Free methionine-R-sulfoxide reductase presents a chemically mixed site, built mostly from loops. Small nonpolar side chains sit among amides, acids, a histidine and an arginine, so a binder has to cover the greasy spots without leaving buried polar groups unpaired. The binder here is an antibody Fv, numbered sequentially along each chain.

Target: MPNFKLINTQLAALLENETNLIANLANASALLNDSVDQLNWTGFYLYDPKENELVLGPFQGHPACMHIAMNKGVCGQSAAQRQALAVDDVTKFPGYISCDAAARSELVIPLIKDQQLLGVLDLDAPVEKRFDAKLQAGIQSFVDELIKHLD

Starting Fv: VH: QVQLQQSGPRLVRPSQTLSLTCAISGDSVTTRLVLWSWIRQSPSRGLEWLGRTFYSIYWVNDYAVSVKSRITVNPDTSRNQFTLQLNSVTPEDTALYYCARELIIVGAEVSTVLDYWGQGTLVTVSS VL: QSALTQPASVSGSPGQSITISCTGTSSDIRSGDFFNWYQQHPDKAPKVLLYEVSKRPSGVSSRFSGSKSGNTASLTISGLQAEDQADYHCSSVLNPREIVFGGGTKLTVL

Folding the sequences together gives this model.
């Protein structure tokens, strides 16, 4: 189990005094990817209110889909529902969109600040059932820390 | 230039294991965004994709439902090869077997294409 | 029975255009741009002609073009030539990740 108390302290220090969104998300994705094992994709999709869709943001991993419609795939459904979604087996998830051939389980957590959807954090793992409840809670705490530094 | 060279026995008895090897040159079995597949071809069933192996921080496998209980595809990084094992064969497994490189293409979704194929190995299953 | 249906054969004369269809017949065929086309000459391995419905790899003639309408992909060969005489296979994806091929189409150049 990763030490999220330590990881969140590292995140806070890393984002301190930086206001550039892309820089902060790039470092957040790198820190999370370095801190949690068995992830083959770690990154963000940013909400575009003009087109009402998610657009690829900073990430670690292989090239991925650049646009995801609201309510499509795990990311689009998490964004539309404003709820974290943990998928133990992507082959059993209705409306799944494959953006990584190796993905077998997935966790998506919406980034919401002041009741505004900013985007989602998306994590893919190459094994089923990677994201148990304890790990989900840890990653949610990481998102909660990250949100404090986004404007 | 990518080349795939196949080897293995051409005659296998029923109930035994069919085993074929695909040697890779001009690429690596661990290359990012590349999968390694086996396909077979028979007059009655045409082309059938059997399964694949590929590296993405761990080795990942996918198998066709029709053979999932009998198939194993394994990489061999030291020899830059990958193998097909098909257990408990019957005469219905007689076919021309191909290995192929499967290139990942990222667009609206991930798709793949079989862009380099081995020379083919005709395997006969008979007593 | 394949989840992709192709005509068993088509024919045309040199210089003509011909079209080969490939229709998904199963609800398990993944929706989207997953159709590929492969050309196979006798005693040779298949060779990719088109991927993602209409994209040509380097070295494939612009005489080969592709399109899709609904669950049906089409391969069009314009300016038909004698060397186009071959078998043509379409492929797509069965959910979640399984590649499926059509039964193949034998093209005869008259």
């Amino acid at each position: 189990m990763p030490n999220f108390k330590l990881i969140n302290t590292q995140l806070a220090a890393l984002l301190e005094n930086e206001t550039n969104l892309i820089a902060n998300l790039a470092n957040a994705s790198a820190l999370l990817n370095d801190s949690v094992d068995q992830l083959n994709w770690t990154g963000f999709y940013l909400y575009d209110p003009k087109e009402n869709e998610l657009v690829l943001g900073p990430f670690q991993g292989h090239p991925a889909c650049m646009h995801i419609a609201m309510n499509k795939g795990v990311c689009g459904q998490s964004a539309a529902q404003r709820q974290a979604l943990a998928v133990d087996d992507v082959t059993k998830f209705p409306g799944y969109i494959s953006c990584d051939a190796a993905a077998r389980s997935e966790l998506v957590i919406p980034l919401i600040k002041d009741q505004q959807l900013l985007g989602v954090l998306d994590l893919d793992a190459p094994v089923e059932k990677r994201f148990d409840a304890k790990l989900q809670a840890g990653i949610q705490s990481f998102v909660d820390e990250l949100i404090k530094h986004l404007d | 230039q990518v080349q795939l060279q196949q080897s293995g026995p051409r005659l296998v008895r029923p109930s035994q294991t069919l085993s074929l090897t695909c040697a890779i040159s001009g690429d690596s079995v661990t290359t990012r965004l590349v999968l390694w597949s086996w396909i077979r071809q028979s007059p009655s069933r045409g082309l059938e994709w059997l399964g694949r192996t590929f590296y993405s921080i761990y080795w990942v496998n996918d198998y066709a439902v029709s053979v999932k209980s009998r198939i194993t595809v394994n990489p061999d990084t030291s020899r830059n090869q990958f193998t097909l094992q098909l257990n408990s064969v019957t005469p219905e497994d007689t076919a021309l077997y191909y290995c192929a490189r499967e290139l990942i293409i990222v667009g609206a979704e991930v798709s793949t294409v079989l862009d380099y194929w081995g020379q083919g190995t005709l395997v006969t299953v008979s007593s | 029975q394949s989840a992709l249906t192709q005509p068993a054969s088509v024919s045309g004369s040199p210089g003509q255009s011909i079209t080969i269809s490939c229709t998904g017949t199963s609800s398990d065929i993944r929706s989207g741009d997953f159709f590929n086309w492969y050309q196979q000459h006798p005693d040779k391995a298949p060779k990719v002609l088109l991927y993602e419905v209409s994209k040509r790899p380097s070295g494939v003639s612009s005489r080969f073009s592709g399109s899709k309408s609904g669950n049906t992909a089409s391969l069009t060969i314009s300016g038909l030539q004698a060397e186009d005489q071959a078998d043509y296979h379409c492929s797509s994806v069965l959910n979640p990740r399984e590649i499926v091929f059509g039964g193949g189409t034998k093209l005869t150049v008259l």

Nothing here is measured: the structures are predicted, and every binding outcome is computed from them.

## Mutant 1: V106->L

In the presence of heavy-chain V106->L, predicted binding appears diminished. This CDR-H3 valine rests against target P63 and A64, whereas leucine cannot be placed with confidence. The longer side chain may simply not fit, and valine stays.

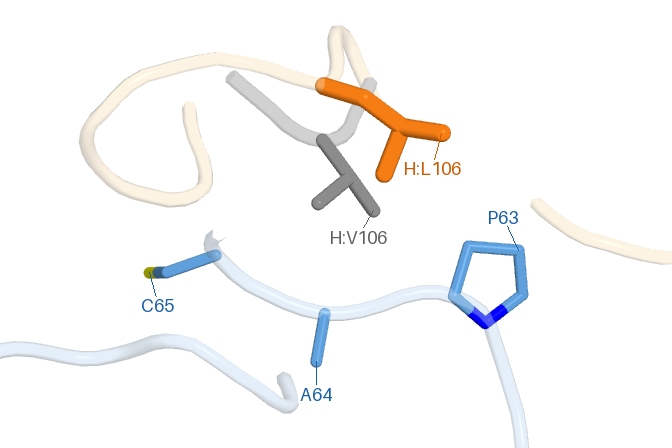
Heavy-chain V106->L beside target P63, A64 and C65, with the old side chain gray, the new one orange and target residues blue. In every panel, a dashed line is a polar contact in that particular model; only those that persist from model to model count as bonds in the text.

## Mutant 2: R32->S

Given heavy-chain R32->S, the Fv is predicted to bind more readily, making this the running best. In CDR-H1, arginine both leans on target H62 and hydrogen-bonds to it. Serine keeps a hydrogen bond with much less bulk, which may let the loops resettle: heavy-chain L33 leaves H62, and heavy-chain V60 meets target A102.

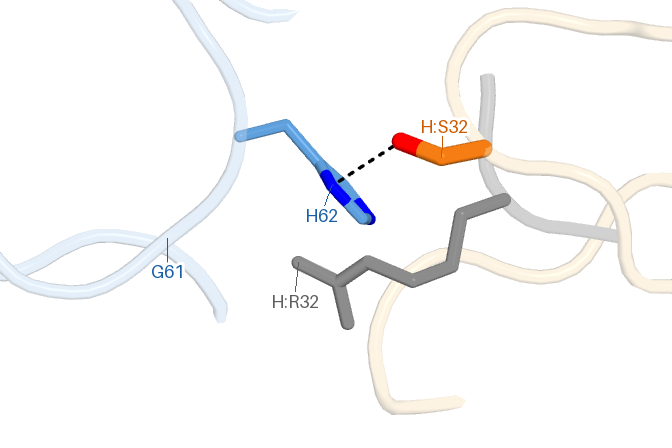
Heavy-chain R32->S beside target G61 and H62.

## Mutant 3: E109->T

Engineered into the running best, heavy-chain E109->T greatly loosens predicted binding. The CDR-H3 glutamate lies against target I97, while threonine has no reliable placement. A short, branched side chain may lack the necessary reach, so glutamate stays.

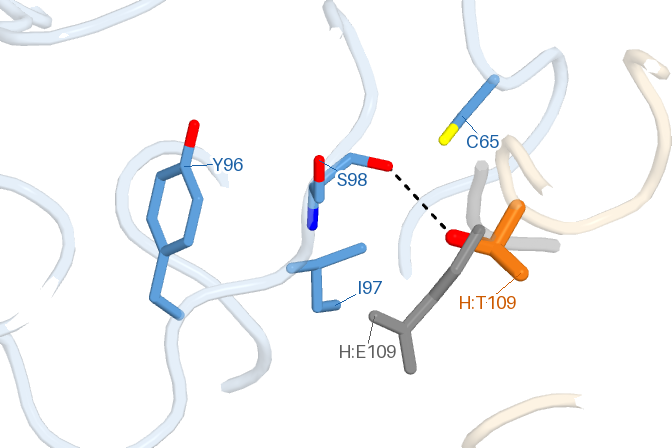
Heavy-chain E109->T with target C65, Y96, I97 and S98.

## Mutant 4: I57->K

If heavy-chain I57->K is tested, it is expected to come out far ahead of the running best. Isoleucine in CDR-H2 only nestles against target N40. Lysine keeps that contact and adds hydrogen bonds to target N33 and the L39 backbone, suggesting that its long stem and amine tip suit this polar patch.

Nearby, the heavy-chain Y55 backbone gains a hydrogen bond to target H62, and heavy-chain Y58 gains one to target D37. K57 is carried forward with S32.

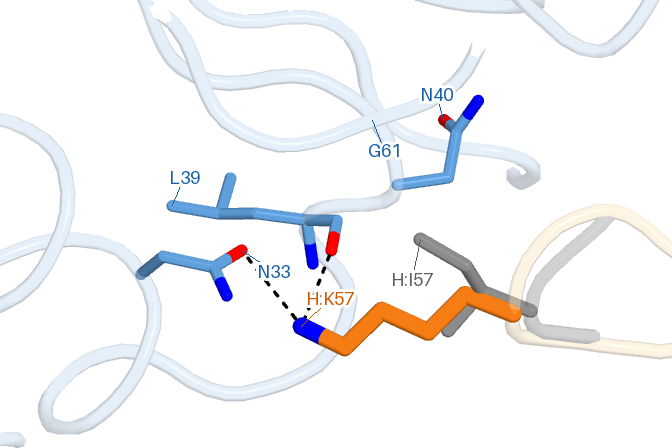
Heavy-chain I57->K with target N33, L39, N40 and G61.

## Mutant 5: Y55->P

The modelled complex bearing heavy-chain Y55->P is likely looser than with the running best. The backbone hydrogen bond to target H62 gives way to a glancing contact. Proline lacks an amide hydrogen and restricts the backbone, either of which could disturb CDR-H2. Tyrosine is retained.

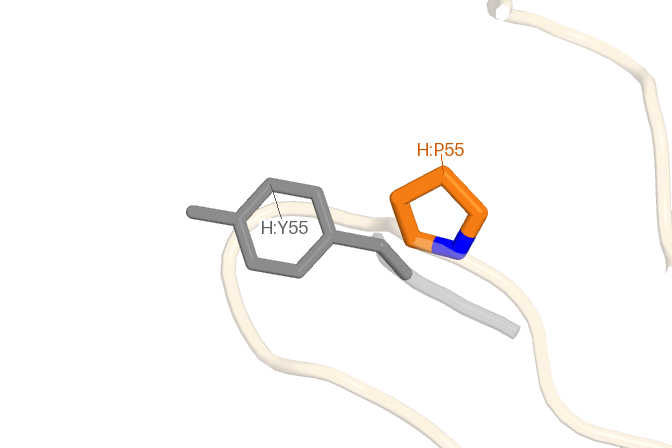
Heavy-chain Y55->P, with no target residue near enough to draw.

## Mutant 6: L33->G

Here heavy-chain L33->G is examined, and predicted binding is diminished. Leucine covers target P63, whereas glycine makes no lasting contact. Heavy-chain Y55 also loses its bond to target H62, and heavy-chain K57 its packing against target N40. New hydrogen bonds from heavy-chain S56 and E109 apparently fail to compensate, so leucine stays.

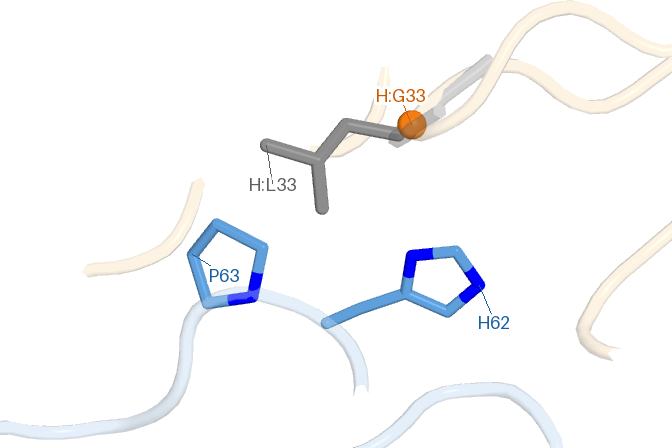
Heavy-chain L33->G beside target H62 and P63.

## Mutant 7: S56->N

With heavy-chain S56->N present, predicted binding appears essentially unaffected. This CDR-H2 position trades a hydrogen bond to target N40 for one to D100, plus contact with H62 and A102. The heavy-chain Y55 backbone bond disappears too. Gains and losses plausibly cancel, and the running best keeps serine.

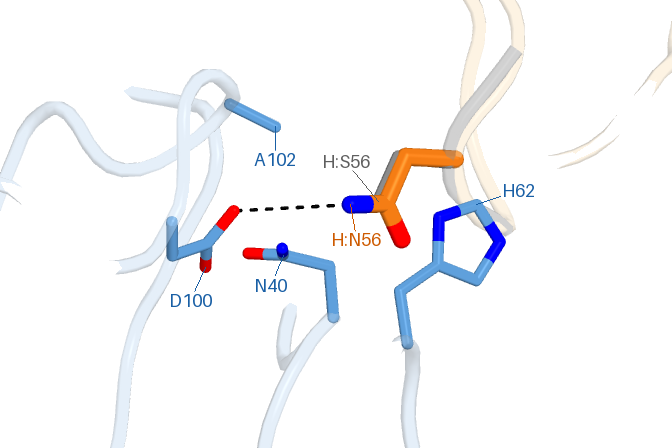
Heavy-chain S56->N with target N40, H62, D100 and A102.

## Mutant 8: V60->Y

Carrying heavy-chain V60->Y, the Fv is predicted to bind far less readily. Tyrosine keeps valine's contact with target A102, reaches P126 and hydrogen-bonds to N40. However, heavy-chain K57 loses its hold on target N33 and N40, and heavy-chain Y55 cedes its target H62 bond to neighbouring S56. The ring probably crowds the rest of CDR-H2, and valine stays.

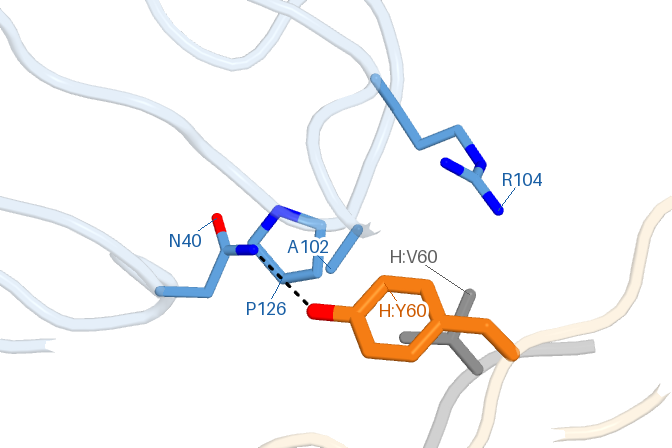
Heavy-chain V60->Y with target N40, A102, R104 and P126.

## Mutant 9: E109->D

Built into the running best, heavy-chain E109->D sharply loosens predicted binding and is dropped. Both acids only graze target C65, I97 and S98, so the contacts do not explain the loss. Aspartate keeps the charge but, like threonine, is shorter, hinting that length matters.

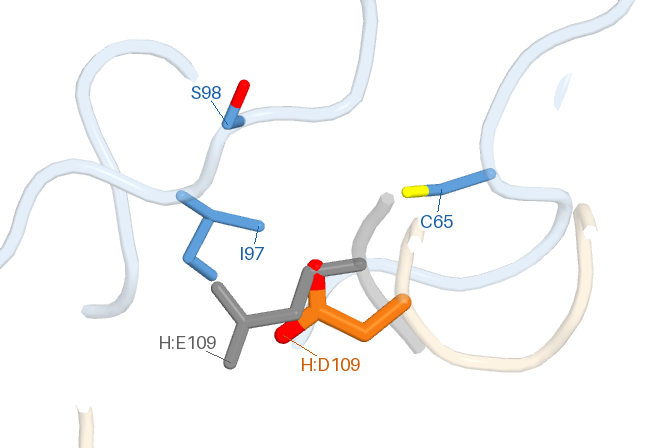
Heavy-chain E109->D beside target C65, I97 and S98.

## Mutant 10: L33->Y

If heavy-chain L33->Y is tested, it is expected to fall behind the running best. Tyrosine leaves target P63 for H62 and A101, hydrogen-bonding to the A101 backbone. Heavy-chain S56 replaces S32 as a hydrogen-bond partner of target H62, and heavy-chain K57 comes off target N40. The new contacts seem a poor exchange, and leucine remains.

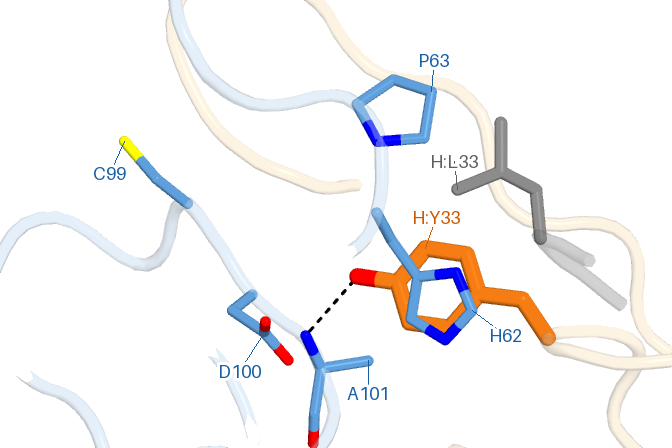
Heavy-chain L33->Y with target H62, P63, C99, D100 and A101.

## Mutant 11: G107->L

The modelled complex with heavy-chain G107->L is likely much looser than with the running best. Glycine just brushes target C65, while leucine settles against P63. Added contact does not account for the decline; perhaps CDR-H3 needs glycine's small size or backbone freedom. Glycine is kept.

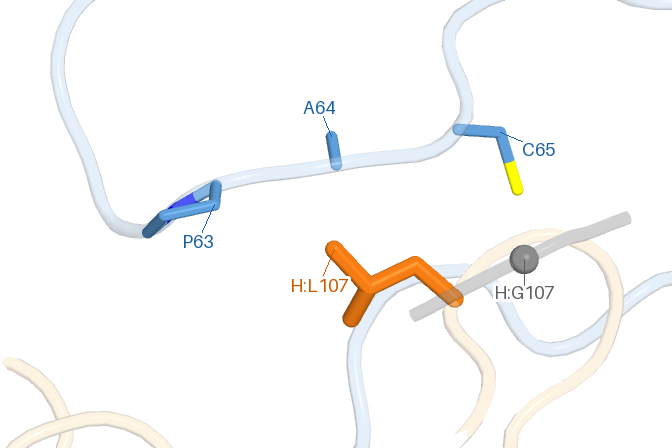
Heavy-chain G107->L beside target P63, A64 and C65.

## Mutant 12: S32->I

Here the mutation is heavy-chain S32->I, and it diminishes predicted binding. Isoleucine touches target H62 but cannot replace serine's hydroxyl, and heavy-chain Y55 loses its own bond to that histidine. As with arginine, bulk seems unwelcome here, so serine stays.

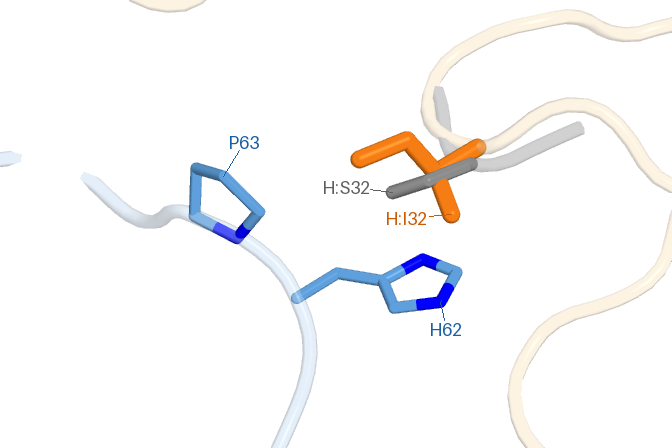
Heavy-chain S32->I beside target H62 and P63.

## Mutant 13: T31->G

In the presence of heavy-chain T31->G, predicted binding appears enhanced, and this becomes the running best. Threonine has no consistent target contact, and glycine only skims target H62. Heavy-chain K57 gains a hydrogen bond to the target N33 backbone, while heavy-chain S32 loses its bond to H62. The benefit is probably indirect, through a more flexible CDR-H1.

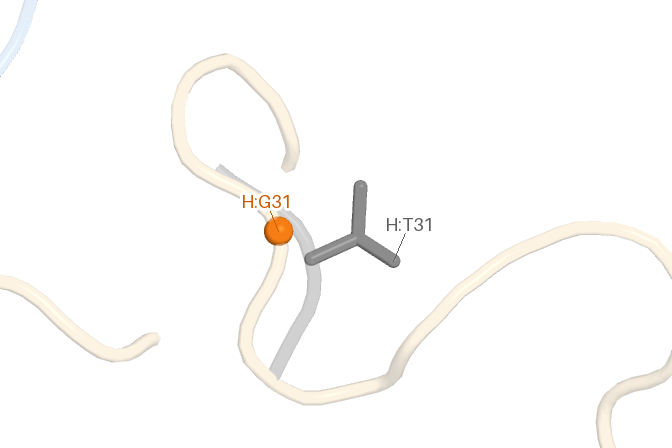
Heavy-chain T31->G, with no target residue near enough to draw.

## Mutant 14: L33->Y

With heavy-chain L33->Y now placed alongside G31, the Fv is predicted to bind less readily. Tyrosine gives up target P63 and this time finds no stable partner. Heavy-chain V106 shifts from target C65 to P63, and heavy-chain S32 and E109 gain contacts, apparently without making up the loss. Leucine stays.

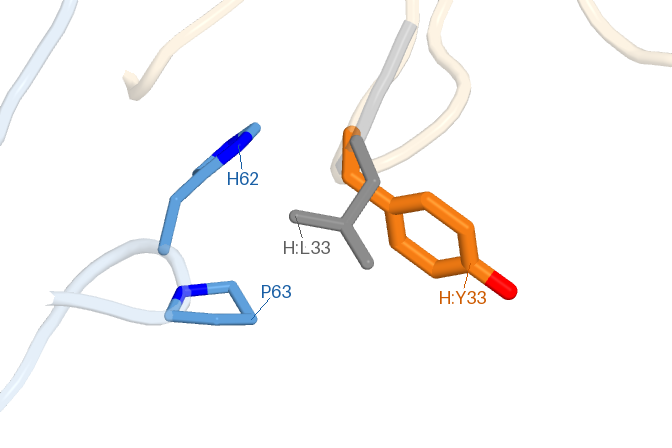
Heavy-chain L33->Y beside target H62 and P63.

## What the target wants

The overall best carries heavy-chain T31->G + R32->S + I57->K. It is predicted to bind far better than the start, with a confidently modelled interface.

Final Fv: VH: QVQLQQSGPRLVRPSQTLSLTCAISGDSVTGSLVLWSWIRQSPSRGLEWLGRTFYSKYWVNDYAVSVKSRITVNPDTSRNQFTLQLNSVTPEDTALYYCARELIIVGAEVSTVLDYWGQGTLVTVSS VL: QSALTQPASVSGSPGQSITISCTGTSSDIRSGDFFNWYQQHPDKAPKVLLYEVSKRPSGVSSRFSGSKSGNTASLTISGLQAEDQADYHCSSVLNPREIVFGGGTKLTVL

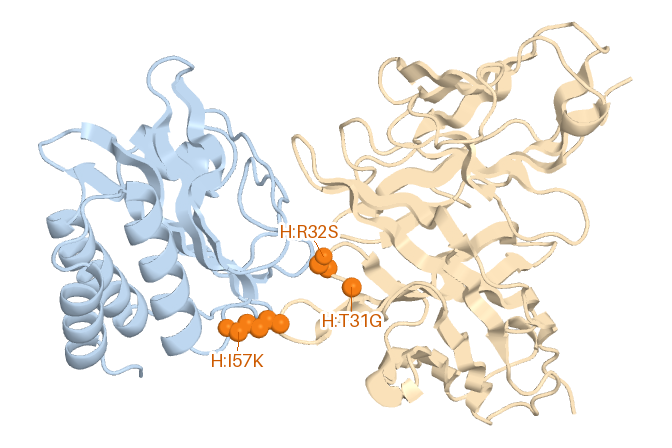
The whole final complex, with the target pale blue, the binder pale orange and side chains that differ from the start as orange spheres.

The predictions favor an interface carried mainly by the heavy chain. The largest gain comes from a long hydrogen-bond donor, heavy-chain K57, reaching target N33, L39 and N40. Around target H62 and P63, they favor small residues at heavy-chain 31 and 32, with leucine at 33. Heavy-chain 56 accepts serine or asparagine, while 60 and 106 prefer compact valines to the larger replacements tried.

Other contacts are untested by mutation. Heavy-chain F54 covers target A101 and A102, heavy-chain Y58 engages target D37, Q38 and P126, and heavy-chain V110 pairs backbones with target S98. Heavy-chain D62 forms a salt bridge with target R104, which also lies against the like-charged light-chain R97, and light-chain P96 rests on target T91.

In the heavy chain, the predictions argue against proline at 55, shortening E109, and adding bulk at V60 or G107. A larger side chain can make new contacts of its own and still lower predicted binding, so check what its neighbours lose.